The starting design is an antibody Fv that sits against a largely helical surface of the gliding motility protein GldC from Saprospirales, held there by its heavy-chain loops. Every structure here is computed, and every judgment of binding is drawn from those structures rather than measured.

Target sequence: MNSKVKKTSEITIKVGLDENNMPIAMDWAASDNPAGKTPQAVKGMLLSLFSERQKETLKIDLWTKDMQVQEMDRFVYQTLRGMADTYFKATQNKEMANALQQFVFYFGQQTNIIPKQEDVK

Starting design: VH: EVQLVQSGAEVKKPGESLKISCKGSGYEFEFFFIGWVRQMPGKGLEWMGMIDPKYGYERYSPSFQGQVTISADKSITTAYLQWSSLKASDTAMYYCARVLDFPPLFRIDPWGQGTLVTVSS VL: DIVMTQTPLSSPVTLGQPASISCRSSQSLLYDGVNNRLSWLQQRPGQPPRLLIYKASTRFSGVPDRFSGSGAGTDFTLKISRVEAEDVGVYYCMQSLGKPYTFGGGTKVEIK

The predicted pose of the binder on its target:
């Protein structure tokens, strides 16, 4: 085993809370961001951490109080689409990646992100 | 308008190779399978197989497994059906169709116009 | 393979009269206790097939309401309430539950 950590990068997520401890503002920044270190405002975060020891997934999911349903639909749609690609890249499991992609299409149609098509002949 | 347009009729001799095409337009090509169906002269319809063009997930009917190759090039929204060595018994009309197979849903629409393949001495 | 049996093989019909086509599968096409994976296709003379009905009874967009599908499990029926000249052709049932997908042998509808 000759691998060594060569560089450490930090990702910082700041969550602004109101008087009821509800998120009302969020931003993120990375220590090695070449575009500059200015925090970027976001309305939502779905963070999944796979425990090395427990082989379990910890979820830290936050969104700001002002996030709209349509924004959440888009956020979840885009997340699911990216997960299908990531799963394929990591596993090369064509069948399950295709199954995820089919659900992404269905989700997009049901949430009106993808227009339902009526074939007119 | 959702369309599948197939390559033109082919006249071939036994032993020759052939690759026919099916080009999709008017929809998100990556979300659907493209299926292939054979219709021998004066006969009914036979399922050959299909492909998910995004991840390359192929499924063949057992009687066609190893007899044909189904492939796709998503960059030009095109699926292919290919023989390495044609036989006279391959004389038939070949249709492509767009397939959504997400249980409980199954839809097969639209169909291409067909490609007539004639194999004779 | 799931065997799909269609009757009749030929259905000569007078214009404006109903037609009824039967499709029987060798095993149930019920997927989840509710949905049947059964489709009906029409192939007009010299044309590719087109989708009429999916999920046994759901009419595809643009298909006239004189076409209706019914049945469940192993027995399915396509009805044309009033046959028109453009309805001439061969009708196929198709199952998508088992792999490979299979078709019925076809029923020719023609005007007498």
């Amino acid at each position: 085993m000759n691998s060594k950590v060569k560089k450490t990068s930090e990702i910082t997520i700041k969550v602004g809370l109101d008087e009821n401890n509800m998120p009302i503002a969020m931003d993120w920044a990375a220590s090695d961001n070449p575009a500059g270190k200015t925090p970027q405002a976001v309305k939502g975060m779905l963070l999944s951490l796979f425990s090395e020891r427990q082989k379990e997934t910890l979820k830290i999911d936050l969104w700001t109080k002002d996030m709209q349903v349509q924004e959440m639909d888009r956020f979840v749609y885009q997340t699911l689409r990216g997960m299908a690609d990531t799963y394929f890249k990591a596993t090369q499991n064509k069948e399950m990646a295709n199954a995820l992609q089919q659900f992404v299409f269905y989700f997009g149609q049901q949430t009106n992100i993808i227009p339902k098509q009526e074939d007119v002949k | 308008e959702v369309q599948l347009v197939q390559s033109g009729a082919e006249v071939k001799k036994p032993g020759e190779s052939l690759k026919i095409s099916c080009k999709g337009s008017g929809y998100e090509f990556e979300f659907f399978f493209i299926g292939w169906v054979r219709q021998m002269p004066g006969k009914g319809l036979e399922w050959m197989g299909m492909i998910d063009p995004k991840y390359g997930y192929e499924r063949y009917s057992p009687s066609f497994q190893g007899q044909v190759t189904i492939s796709a090039d998503k960059s030009i929204t095109t699926a292919y059906l290919q023989w390495s060595s044609l036989k006279a018994s391959d004389t038939a009309m070949y249709y492509c169709a767009r397939v959504l197979d997400f249980p409980p849903l199954f839809r097969i629409d639209p169909w291409g116009q067909g490609t007539l393949v004639t194999v004779s001495s | 393979d799931i065997v799909m049996t269609q009757t009749p093989l030929s259905s000569p019909v007078t214009l404006g009269q109903p037609a009824s086509i039967s499709c029987r599968s060798s095993q149930s096409l019920l997927y989840d206790g509710v949905n049947n994976r059964l489709s009906w296709l029409q192939q007009r003379p010299g044309q590719p097939p087109r989708l009429l009905i999916y999920k046994a009874s759901t009419r595809f967009s643009g298909v006239p309401d004189r076409f209706s599908g019914s049945g469940a499990g192993t027995d399915f029926t396509l009805k044309i309430s009033r046959v028109e000249a453009e309805d001439v052709g061969v009708y196929y049932c198709m199952q998508s539950l088992g792999k490979p997908y299979t078709f019925g042998g076809g029923t020719k509808v023609e005007i007498k």

Residues are numbered sequentially along each chain, not by an antibody scheme, and binder residues are marked heavy or light. In CDR-H1, heavy Glu30 forms a salt bridge with target Arg81, while heavy Phe31 and Phe32 rest on target Phe105. CDR-H2 gathers around target Asn98 and reaches target Asp85. In CDR-H3, heavy Leu100 and Phe102 cover the target helix between Gln102 and Tyr106, and heavy Arg98 pairs with target Asp119.

The first mutant, heavy Y27H with heavy L100F, is expected to be a stronger binder. Heavy Tyr27 only grazes target Gln117, and the histidine makes no lasting contact. Heavy Phe100 keeps the leucine's contact with target Phe105 and extends to target Gln102. The broader ring plausibly covers the helix better, although neither edit is tested alone. Both enter the working design.

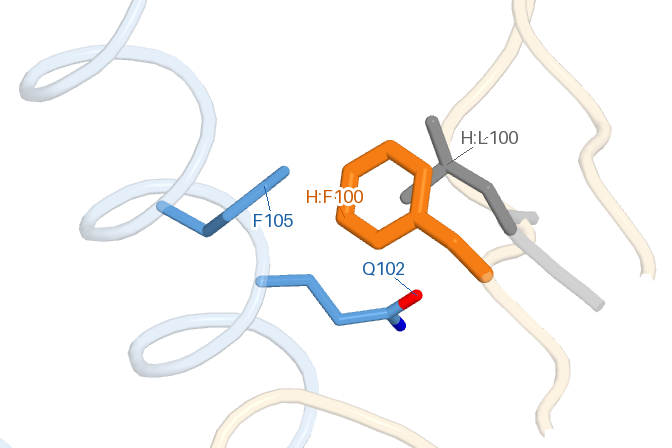
Heavy L100F beside target Gln102 and Phe105, with the old side chain in gray, the new one in orange and target residues in blue. Here and below, any dashes link polar atoms that lie close in one sampled model; the text follows the consensus of the predictions, so the two can differ.

Heavy Y57R with light T58A brings a large predicted loss. Heavy Tyr57 lies across target Lys94, Glu95 and Asn98, whereas light Thr58 has no regular partner. The mutant cannot be placed reliably on the target. Losing the ring and setting a positive charge near target Lys94 is a possible cause, and the working design stays as it is.

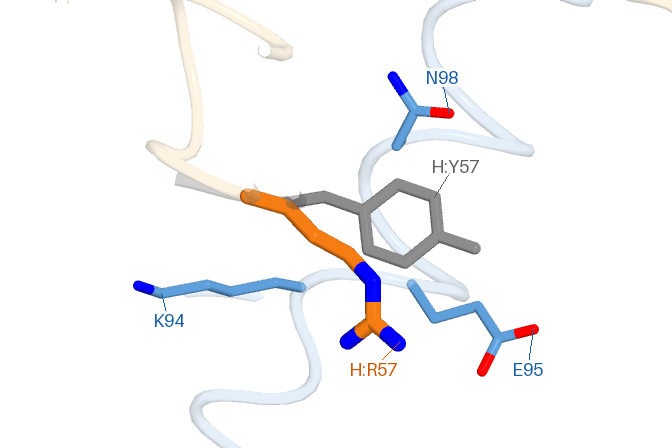
Heavy Y57R with target Lys94, Glu95 and Asn98.

Combining heavy Y55W and light K55E gives a far poorer predicted binder, which is discarded. Heavy Tyr55 nestles among target Ala84, Phe88, Ala97, Asn98 and Gln101 and hydrogen-bonds to target Asp85, while light Lys55 makes no stable contact. No dependable pose emerges, but tryptophan lacks the hydroxyl and may be too bulky for this site.

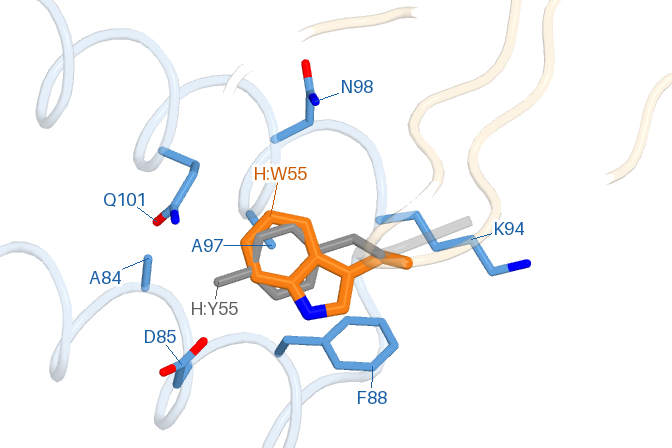
Heavy Y55W among target Ala84, Asp85, Phe88, Ala97, Asn98 and Gln101.

Heavy E28V, on its own, is a predicted gain. In the working design the glutamate lies against target Phe105 and Ile114. The valine holds no consistent contact, and a hydrogen bond from the heavy Asp101 backbone to target Gln102 also disappears. These losses do not explain the gain, though removing a charge from a hydrophobic patch may help. The edit is carried forward.

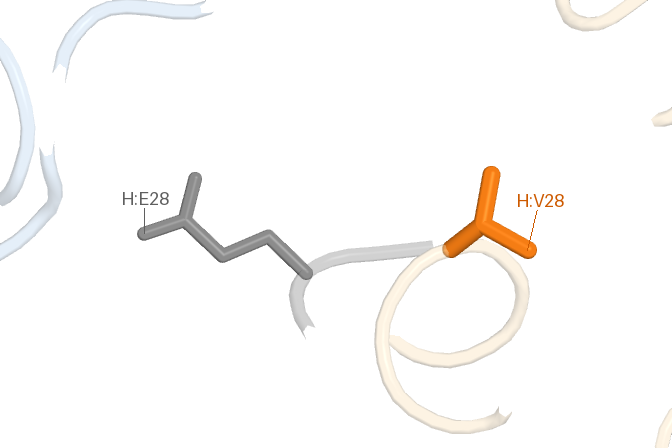
Heavy E28V, with the old binder laid onto the new pose and no target residue near enough to draw.

With heavy R98N, the design is expected to be a weaker binder. The arginine's initial salt bridge is already absent from the working design, and neither it nor the asparagine steadily touches the target. The heavy Asp101 backbone bond even returns, so the contacts leave the loss unexplained. Arginine is retained.

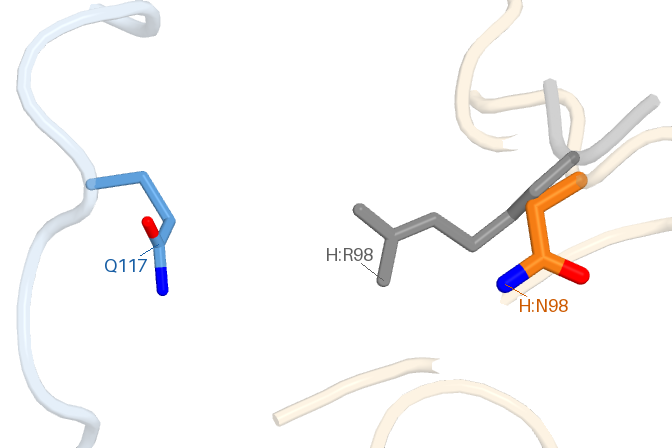
Heavy R98N with target Gln117.

The single edit heavy Y57D produces a large predicted loss and is dropped. Aspartate still touches target Lys94 but gives up the tyrosine's packing on target Glu95 and Asn98. The heavy Asp101 backbone bond reappears without compensating. Because this edit stands alone, it suggests that broad coverage by the ring matters more than a charge complementary to the lysine.

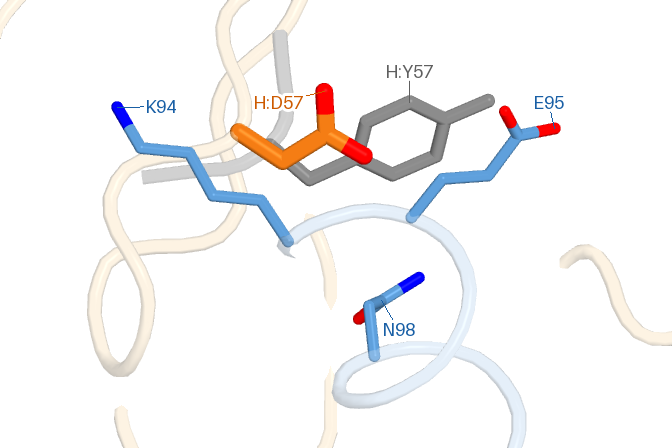
Heavy Y57D with target Lys94, Glu95 and Asn98.

The mutant carrying heavy D52Y and light S61M is a poorer predicted binder. Heavy Asp52 hydrogen-bonds to target Asn98 and Gln101, whereas tyrosine merely leans on the asparagine. Light Met61 gains contact with target Val120, heavy Val2 and His27 reach target Glu118, and heavy Tyr55 trades its contact with target Ala84 for a hydrogen bond to target Gln101. The aspartate's lost bonds may outweigh these additions. Neither edit is kept.

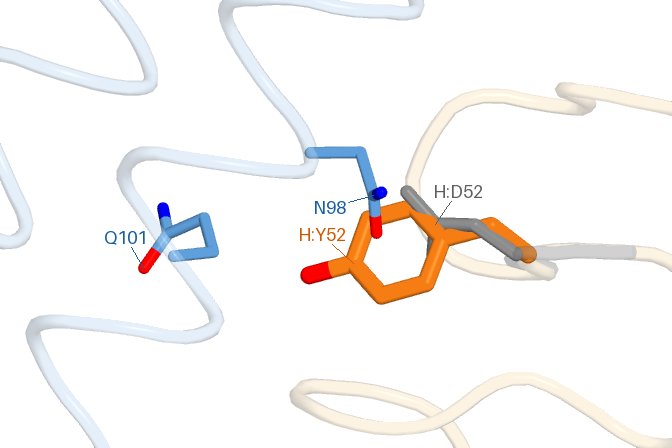
Heavy D52Y with target Asn98 and Gln101.

Heavy F31L paired with heavy K54L is expected to be a much weaker binder. In the working design, heavy Phe31 meets target Gln101, Val104 and Phe105, and its backbone bonds to target Gln102. Heavy Lys54 forms a salt bridge with target Asp85, despite lying near the like charge of target Arg81. Leucine cannot make that bridge, but without a trustworthy pose the loss cannot be divided between the edits. The pair is set aside.

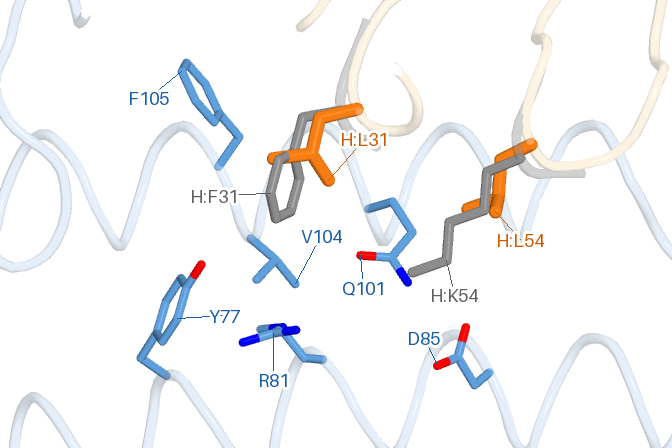
Heavy F31L and K54L with target Tyr77, Arg81, Asp85, Gln101, Val104 and Phe105.

A large predicted loss follows from heavy Y57Q with light S61R. Light Ser61 has no firm contact to lose, and the mutant finds no convincing placement. Glutamine can hydrogen-bond, but it probably cannot replace the flat face that heavy Tyr57 lays over the target helix. The working design is unchanged.

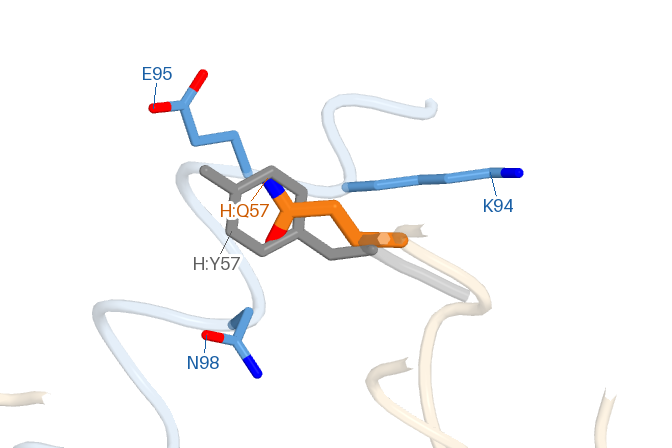
Heavy Y57Q with target Lys94, Glu95 and Asn98.

Heavy F31R and light F60L together make a far poorer predicted binder, and both are rejected. Light Phe60 does not regularly engage the target at this stage, while the heavy edit puts a charge where a ring meets target Val104 and Phe105. That mismatch is a reasonable suspect, although the new pose is too uncertain to confirm it.

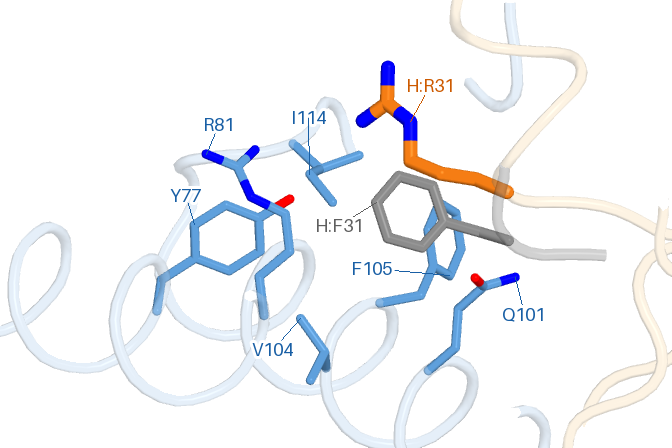
Heavy F31R with target Tyr77, Arg81, Gln101, Val104, Phe105 and Ile114.

For heavy F31W with heavy G56W, the result is a large predicted loss. One edit enlarges the ring beside target Val104 and Phe105, and the other replaces a glycine that just brushes target Lys94. Crowding or a distorted CDR-H2 could be responsible, but no reliable structure distinguishes them. Neither tryptophan is adopted.

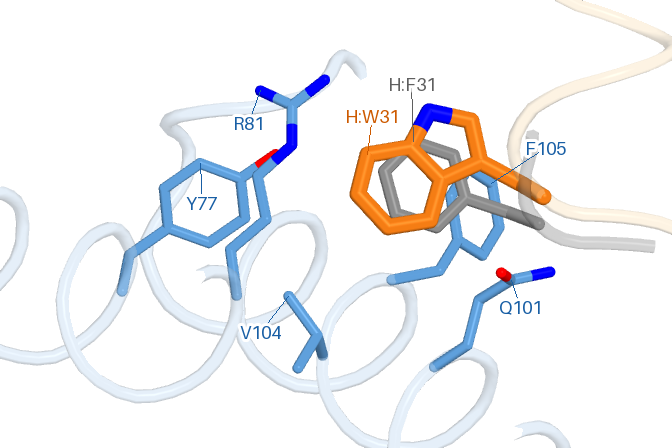
Heavy F31W with target Tyr77, Arg81, Gln101, Val104 and Phe105.

Heavy Y57E with heavy F100L is expected to be a much weaker binder and is not pursued. Glutamate replaces the ring with a negative charge near target Glu95, and leucine removes the ring that reaches target Gln102. The pose is unresolved. Since the starting design accommodates heavy Leu100, loss of the tyrosine seems the likelier main cause.

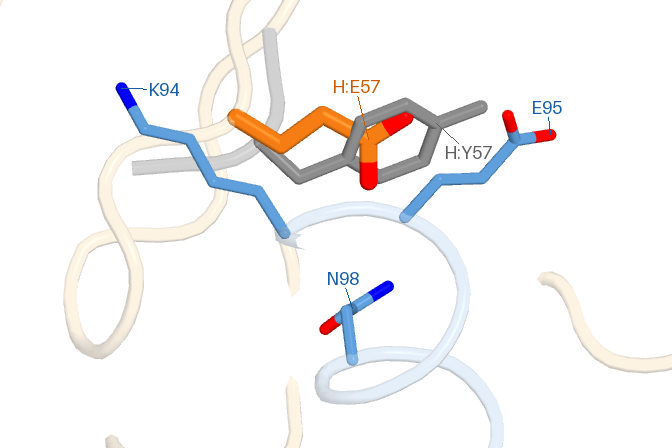
Heavy Y57E with target Lys94, Glu95 and Asn98.

Introducing heavy F31Y and heavy D52Q leads to a predicted loss. Heavy Tyr31 gains a hydrogen bond to target Tyr77 but loses contact with target Val104 and the backbone bond to target Gln102. Heavy Gln52 touches target Asn98 without the aspartate's hydrogen bonds, as tyrosine does at that position, which suggests that the short carboxylate fits best. New contacts from heavy His27, Asp101 and Arg107 do not make up the difference, and the working design stands.

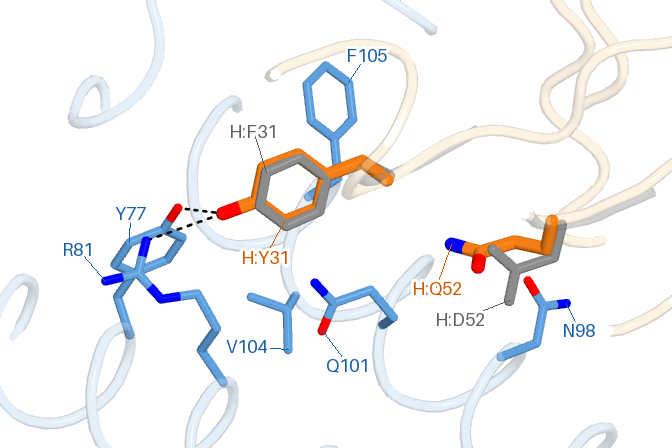
Heavy F31Y and D52Q with target Tyr77, Arg81, Asn98, Gln101, Val104 and Phe105.

Heavy K54S with heavy F102V yields a poorer predicted binder. Serine gives up the salt bridge to target Asp85 and only skims target Gln101. Valine scarcely reaches target Gln102, whereas heavy Phe102 spreads over target Gln102, Phe103 and Tyr106. Either shortening could account for the loss, and both original residues remain.

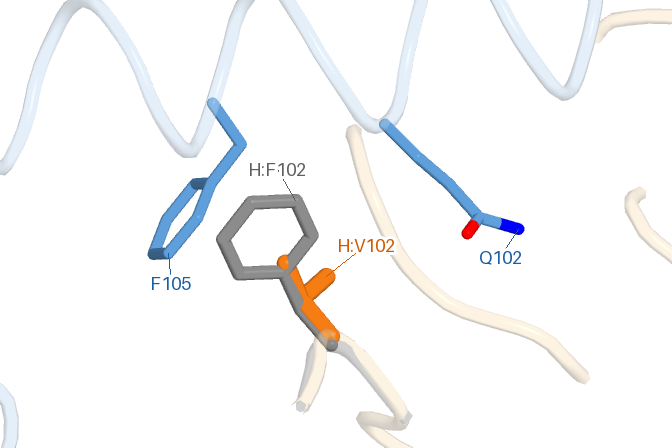
Heavy F102V with target Gln102 and Phe105, the old binder laid onto the new pose.

Heavy F31L paired with heavy F32I is expected to be a stronger binder. The pose shifts, and heavy Leu31 retains none of the phenylalanine's steady contacts. Heavy Ile32 stays on target Phe105, adding contact with target Gln102 and a backbone hydrogen bond to target Asn98. Heavy Phe29 moves onto target Arg81 and Gln101, bonding to the latter through its backbone, while heavy Glu30 loses its salt bridge. F31L also appears in the much weaker predicted mutant with K54L, so its effect probably depends on the surrounding residues. Both edits are kept.

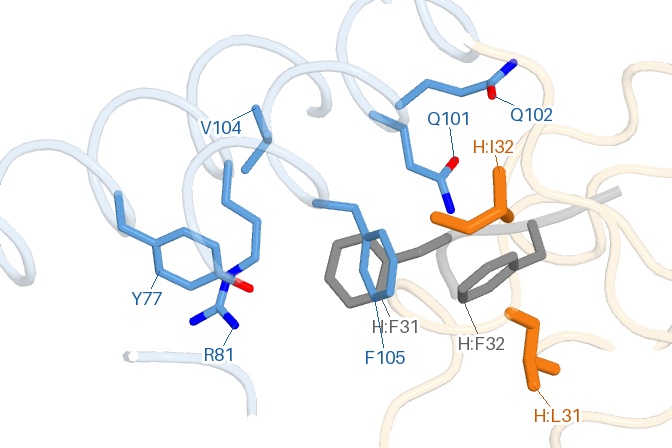
Heavy F31L and F32I with target Tyr77, Arg81, Gln101, Gln102, Val104 and Phe105.

This mutant is the best design overall, carrying heavy Y27H, E28V, F31L, F32I and L100F. It is a far better predicted binder than the start, although its modelled interface is only moderately certain.

Final design: VH: EVQLVQSGAEVKKPGESLKISCKGSGHVFELIFIGWVRQMPGKGLEWMGMIDPKYGYERYSPSFQGQVTISADKSITTAYLQWSSLKASDTAMYYCARVFDFPPLFRIDPWGQGTLVTVSS VL: DIVMTQTPLSSPVTLGQPASISCRSSQSLLYDGVNNRLSWLQQRPGQPPRLLIYKASTRFSGVPDRFSGSGAGTDFTLKISRVEAEDVGVYYCMQSLGKPYTFGGGTKVEIK

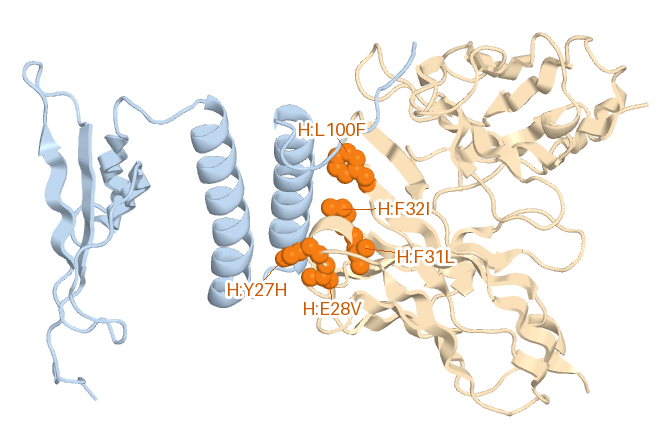
The whole final complex, with the target in pale blue, the binder in pale orange and side chains that differ from the start as orange spheres.

The predictions favor a binder that covers the GldC helices with aromatic rings and places polar groups precisely beside them. In CDR-H2, this means heavy Tyr55 near target Asp85 and Phe88, heavy Tyr57 across target Lys94, Glu95 and Asn98, a short hydrogen-bond acceptor at heavy 52, and a positive heavy Lys54 facing target Asp85. In CDR-H3, phenylalanines at heavy 100 and 102 suit the target stretch from Gln102 to Tyr106. CDR-H1 does best with hydrophobic heavy Phe29 and Ile32 supplying both packing and backbone bonds, while heavy Arg107 and the unedited light chain hold the target's tail around Asp119.

The predictions disfavor charged or amide side chains at heavy 57 most clearly. On the less direct evidence of paired edits, they also discourage extra bulk at heavy 31, 52, 55 and 56, a charge at heavy 31, and shorter side chains at heavy 54 and 102. Heavy Arg98 is worth keeping even without a steady contact, and new contacts at the rim are not predicted to repay losses at the center.